Scientist: The target is a GGDEF domain-containing protein from Pseudomonadota: MAGEPGGTLRDITQRKQLEEEVQQLAFYDPLTQLPNRRLLNDRLSQTLARARRAQSRMALMFIDLDKFKAINDQHGHEAGDWVLQTVAQRIKSCLRASDTAARVGGDEFLVILPDIQSSEDALAVAEKIRMELQQPFVSPNQLLLHASSSIGVAIYPDHANTEQDLLRLGDRAMYRAKTLGGNAALLCALNGEPQDTD

The starting nanobody, numbered sequentially rather than by an antibody scheme, is: QVQLQESGGGLVQAGGSLRLSCAASGTTLSILRSGWYRQAPGKEREFVAAINAYGEIKYADSVKGRFTISRDNAKNTVYLQMNSLKPEDTAVYYCAVDHYNHLDVDEADYWGQGTQVTVSS

Co-folded model of the target and the binder:
């Protein structure tokens, strides 16, 4: 048959829908619809490059759910999946459109805050997220669940000058929050704490 | 450029032992999660063991008590000591490292080429 003249608007729409589905599978977490770790890494690189050029601040935030395994063990994976979906929604509710939230695996989420004014602004966002995640979870079948979060925050350029250092130091601050008992948001130390070096 | 070089694979009789090594260059293992994964013919790659930057360790249920992961920071090398080997442990074993320290993740940033382990009955 001859080529393009017989095409329909539906054909173009179906091709666009397929292209969108490929994009979703490649860059978004299917459970929560948040960016996955691939998209997060791209946005982190872009945000850091932009911050360097503009001589501005940005924050990277690590969020881990306290005792999430226990929710799965006690109530099954379906309940755990619902909790993760609700966590994603609550994290997004604390953020602006220019911010990025991502799920990078299991019960771990990351947030990128471009163009912040101070470390206090970043910590305030982290504390808002912590408080939202502390609120009770009421499942669709009326199961009442409780969770909390451990949050670490690292700032370019205050704490780190590279992607790898932002990732490492943000993770370390989150880990400190966990070892202090969880349900806490901590800023990476600026002075007086040793950097983890080789 | 991060490079991972596995060694120590081979053929062994059931009940025997092997020690796998993964030497890293271009990165520092003490600040990363290091892990071992395996893929048997016709199966999906599966998690075996991991050690994160904080020294926390996780094993797959199928290898608990038989395998031991360890890391030598001075040699920038992670090891997998495999004891009491079974024919079902036959697979290509991959070393992998990651910036994310969560122990229950099937993805990693960097992968080695793999080393074959074959356990004969």

Colleague: Every structure and every effect on binding here is computed, not measured.

Scientist: What does the first step, E107R in the binder's CDR3, do?

Colleague: It is predicted to weaken binding greatly. Binder E107 lies against target R37 and forms a salt bridge with it, while the variant has no reliable placement on the target. The edit puts a positive charge beside another, so repulsion is a likely cause.

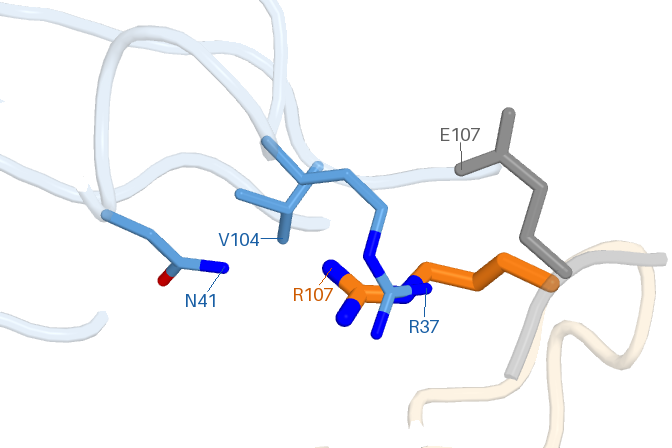
E107R overlaid on the earlier pose near target R37, N41 and V104, with the old side chain gray, the new one orange and target residues blue. Here and below, any dashes link polar atoms that lie close in one sampled model; the text counts only contacts that most of the models share.

Scientist: And Y100R, in the same loop?

Colleague: That variant is expected to be a far weaker binder. Binder Y100 nestles among target F62, V104, L110 and L167, touches R37 and hydrogen bonds to N41. The arginine's position is uncertain, but a charged group probably suits this largely hydrophobic pocket poorly, especially next to R37.

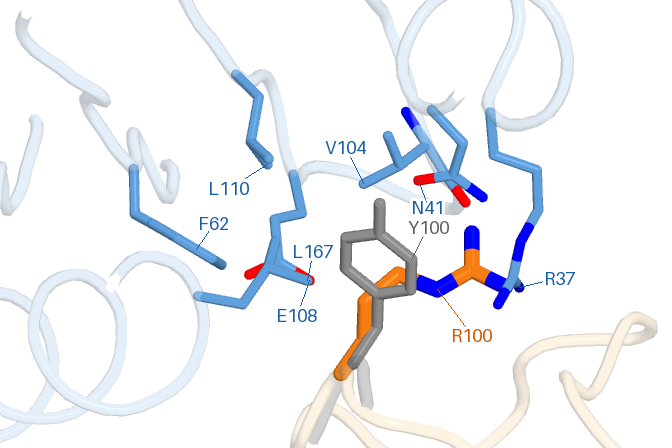
Y100R on the earlier pose, with target R37, N41, F62, V104, L110 and L167.

Scientist: What about Y54H in CDR2?

Colleague: Predicted binding is about the same, so the starting sequence remains the best design so far. Binder Y54 rests against target D171 and Y175, with hydrogen bonds to D171 and the R172 backbone. Histidine, also a polar ring, keeps the D171 bond and the Y175 contact. Elsewhere, binder H102 gains a backbone hydrogen bond to target E108, while binder E107 loses its salt bridge to target R37.

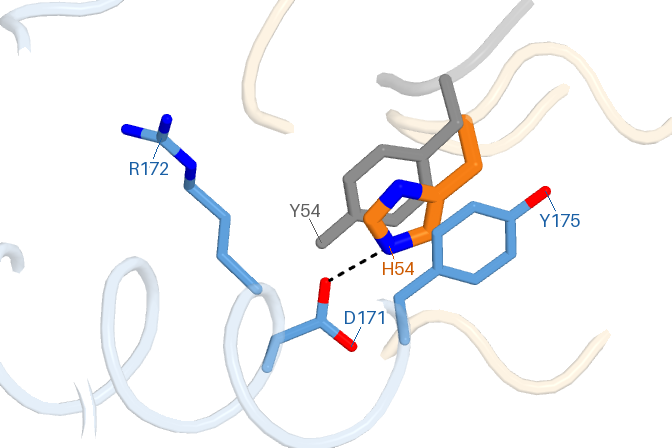
Y54H beside target D171, R172 and Y175.

Scientist: How does the same swap fare in CDR3, as Y100H?

Colleague: The modelled interface deteriorates sharply, and no dependable pose emerges. Histidine is smaller and more polar than tyrosine, so it may be unable to fill the pocket around target F62 and L110 while also reaching N41.

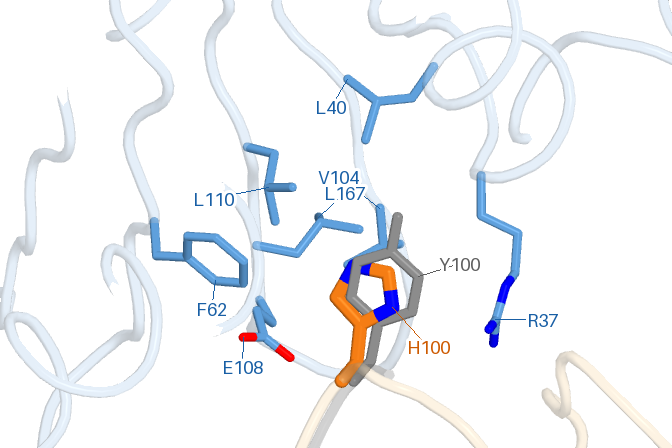
Y100H superimposed on the earlier pose, among target R37, L40, F62, V104, L110 and L167.

Scientist: What happens with E56K in CDR2?

Colleague: It is predicted to bind worse. Binder E56 only grazes target Y175, and the lysine variant cannot be placed with confidence. So faint a contact does not explain the result.

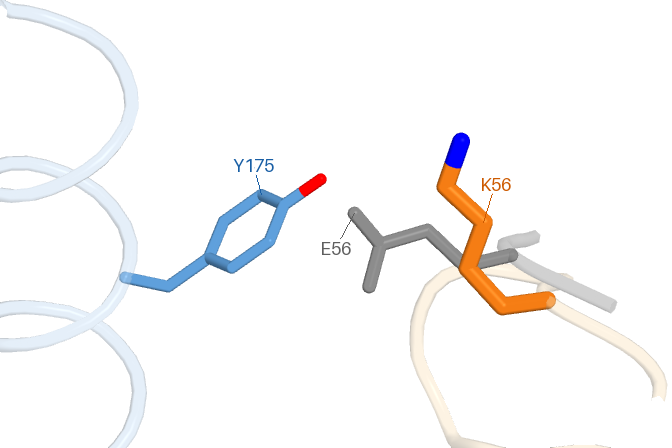
E56K next to target Y175.

Scientist: And D109V in CDR3?

Colleague: Predicted binding is essentially unchanged, and the edit is not kept. Binder D109 forms a salt bridge with target R37, which valine merely brushes. Binder D104 meanwhile gains a hydrogen bond to the backbone of target G106. Either that compensates, or this salt bridge contributes little.

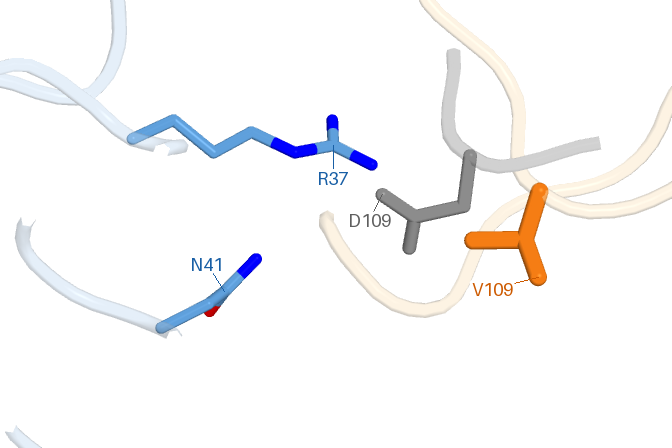
D109V with target R37 and N41.

Scientist: What does Y54V do in CDR2?

Colleague: It is predicted to diminish binding severely. The variant's pose is unclear, but valine is short and has no polar group. It cannot reproduce tyrosine's hydrogen bond to target D171 and probably falls short of Y175.

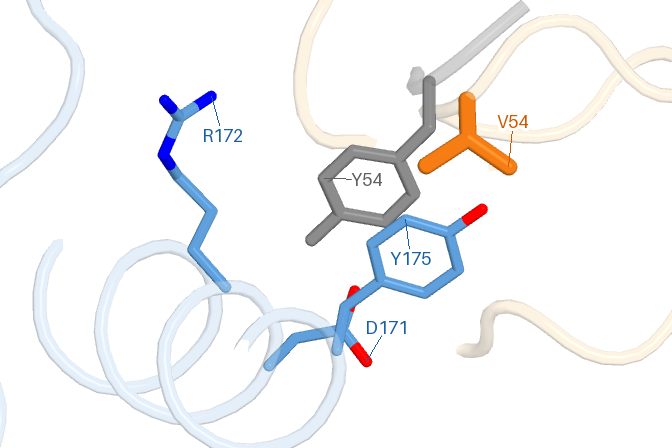
Y54V near target D171, R172 and Y175.

Scientist: How about N101H in CDR3?

Colleague: This is expected to be a weaker binder. Binder N101 hydrogen bonds to target D171, and a bulkier ring may not fit where the small amide does. That is an inference, since the histidine variant has no trustworthy pose.

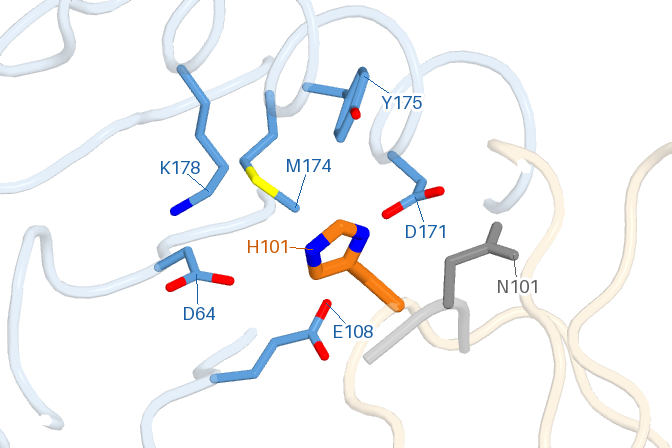
N101H among target E108, D171, M174, Y175 and K178.

Scientist: And A108V, further along that loop?

Colleague: It is predicted to bind far worse. Binder A108 makes only glancing contact with target R37, and the variant's placement is unresolved, so the contacts offer no explanation. A branched side chain might disturb the loop's shape.

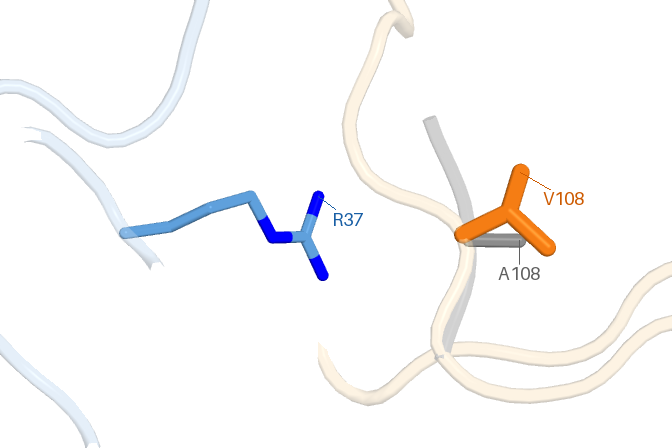
A108V laid over the earlier pose, beside target R37.

Scientist: What comes of H102V, also in CDR3?

Colleague: The modelled interface improves, making this the best design so far and the base for the next step. Binder H102 sits against target G105, whereas valine contacts both G105 and E108. Binder V105 also settles against target G105, although binder E107 loses its salt bridge to target R37. A compact nonpolar side chain may fit more snugly on these strands, where glycine leaves the backbone accessible.

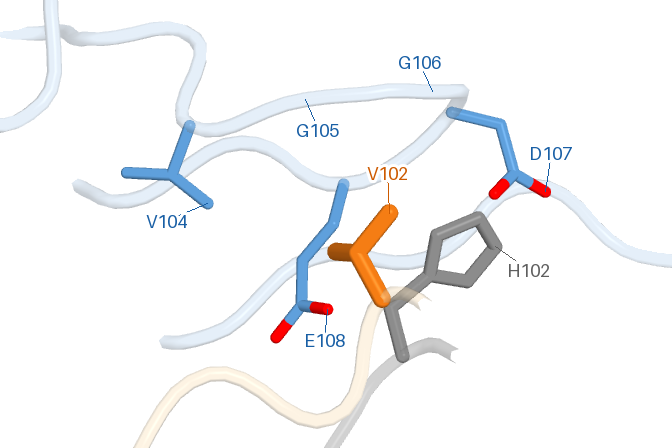
H102V with target V104, G105, G106, D107 and E108.

Scientist: With that valine in place, what does D98G in CDR3 do?

Colleague: It is predicted to weaken binding drastically, leaving no convincing pose. Binder D98 forms a salt bridge with target R37. Glycine removes the charge and makes the backbone more flexible, and either change could be responsible.

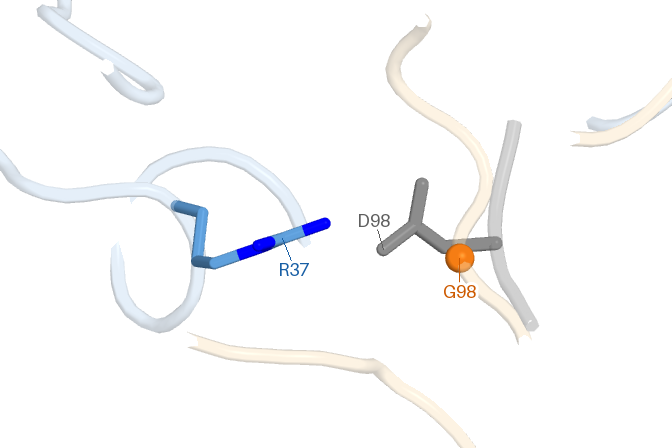
D98G next to target R37.

Scientist: And Y100G, two residues along?

Colleague: The variant is expected to be a much weaker binder. In the best design so far, binder Y100 contacts target R37, L40, F62, V104, L110 and L167 and hydrogen bonds to N41. The variant cannot be positioned reliably, but glycine would presumably leave that pocket empty. Together with arginine and histidine, it suggests a need for a large, mostly nonpolar ring.

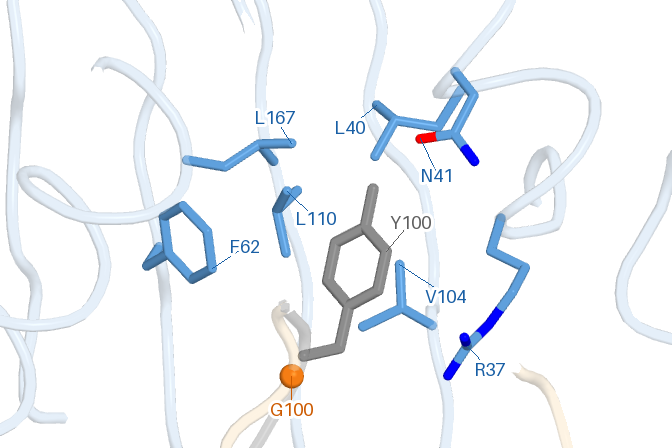
Y100G on the earlier pose, surrounded by target R37, L40, N41, F62, V104, L110 and L167.

Scientist: How does Y54V fare now that the binder carries V102?

Colleague: Again the modelled interface deteriorates greatly. Here binder Y54 hydrogen bonds to both the side chain and backbone of target D171, and leans on D171 and Y175. Valine yields no clear pose, probably for the same lack of reach and polarity as before.

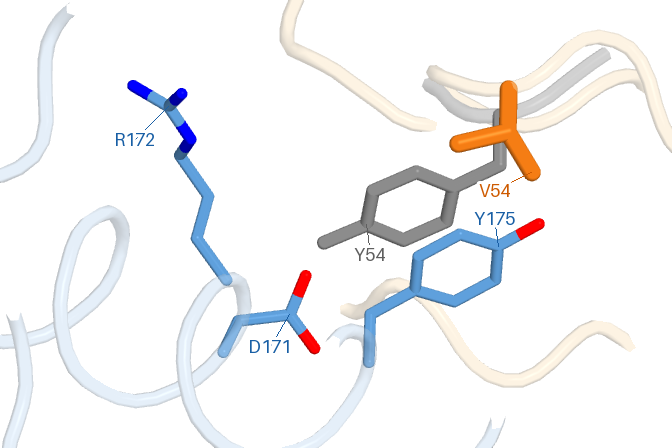
Y54V overlaid on the earlier pose, near target D171, R172 and Y175.

Scientist: What about Y54L?

Colleague: It is predicted to bind far worse as well, and its placement is uncertain. Leucine is larger than valine, but has neither a flat ring for target Y175 nor a hydrogen-bonding group for D171. Hydrophobic bulk alone seems insufficient on this helix.

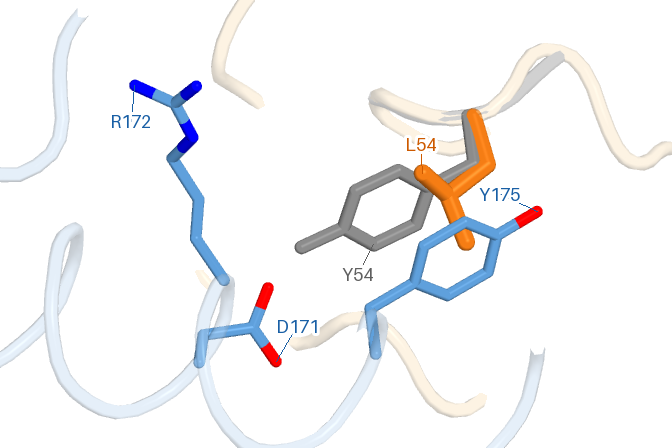
Y54L set on the earlier pose, with target D171, R172 and Y175.

Scientist: And Y54H on this background?

Colleague: It is predicted to boost binding, so it joins H102V in the best design so far. Histidine gives up the bond to the backbone of target D171, but keeps the side-chain hydrogen bond and the packing against D171 and Y175. Binder N101 now touches target E108 and hydrogen bonds to it, including through the backbone. Some packing is lost: binder Y100 with target L167, binder V102 with target E108, and binder V105 with target G105.

The smaller polar ring may let CDR3 settle differently. This edit makes little difference to the starting design, so its predicted benefit appears to depend on binder V102.

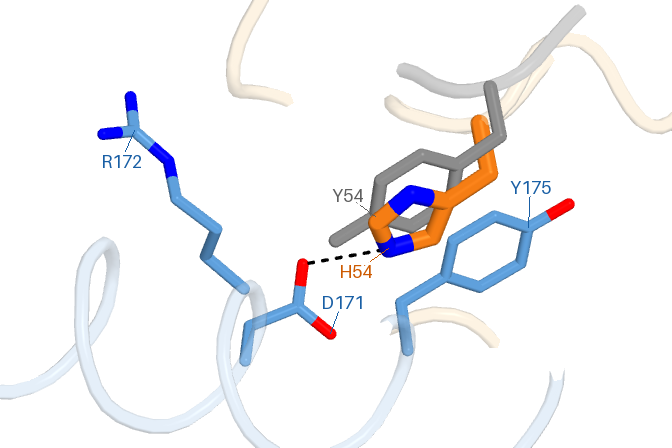
Y54H alongside target D171, R172 and Y175.

Scientist: What does E107D in CDR3 do?

Colleague: It is predicted to strengthen binding, and it is kept. By this step, binder E107 forms its salt bridge with target R38. Aspartate preserves that bridge and also lies against target R37. Binder V105 regains contact with target G105, while binder N101 no longer packs against target E108. The shorter acid may sit more closely against this positively charged helix, and a preference for negative charge also fits the E107R result.

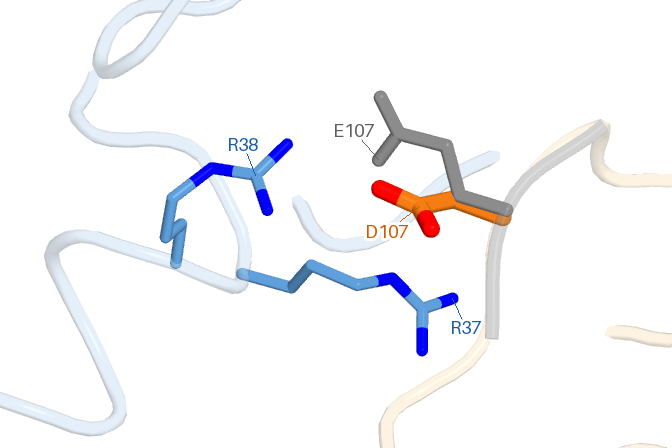
E107D beside target R37 and R38.

Scientist: Which design is best overall?

Colleague: The one combining Y54H, H102V and E107D. It is predicted to bind far better than the start, though confidence in its modelled interface is only moderate. Its sequence is: QVQLQESGGGLVQAGGSLRLSCAASGTTLSILRSGWYRQAPGKEREFVAAINAHGEIKYADSVKGRFTISRDNAKNTVYLQMNSLKPEDTAVYYCAVDHYNVLDVDDADYWGQGTQVTVSS

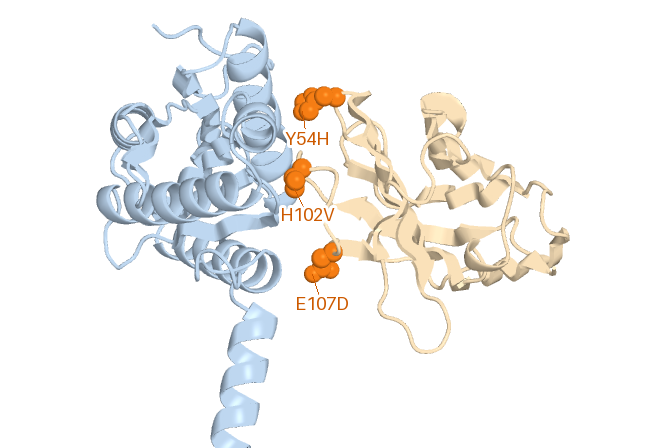
The whole final complex, with the target pale blue, the binder pale orange and the Y54H, H102V and E107D side chains as orange spheres.

Scientist: So what does this target want from a binder?

Colleague: The predictions favor tyrosine at binder position 100, filling the pocket of target L40, F62, V104 and L110 and hydrogen bonding to N41. Facing target R37 and R38, they favor acidic side chains, particularly aspartate at binder positions 98 and 107, while the acid at 109 looks replaceable. At binder position 54, they favor a ring that can hydrogen bond to target D171 and rest on Y175. Histidine does best there once binder position 102 holds a compact valine against target G105.

They disfavor aliphatic side chains at binder position 54, a positive charge at 107, glycine at 98, and arginine, histidine or glycine at 100. They also favor keeping binder E56, N101 and A108, although each is compared with just one alternative and the reasons are less clear.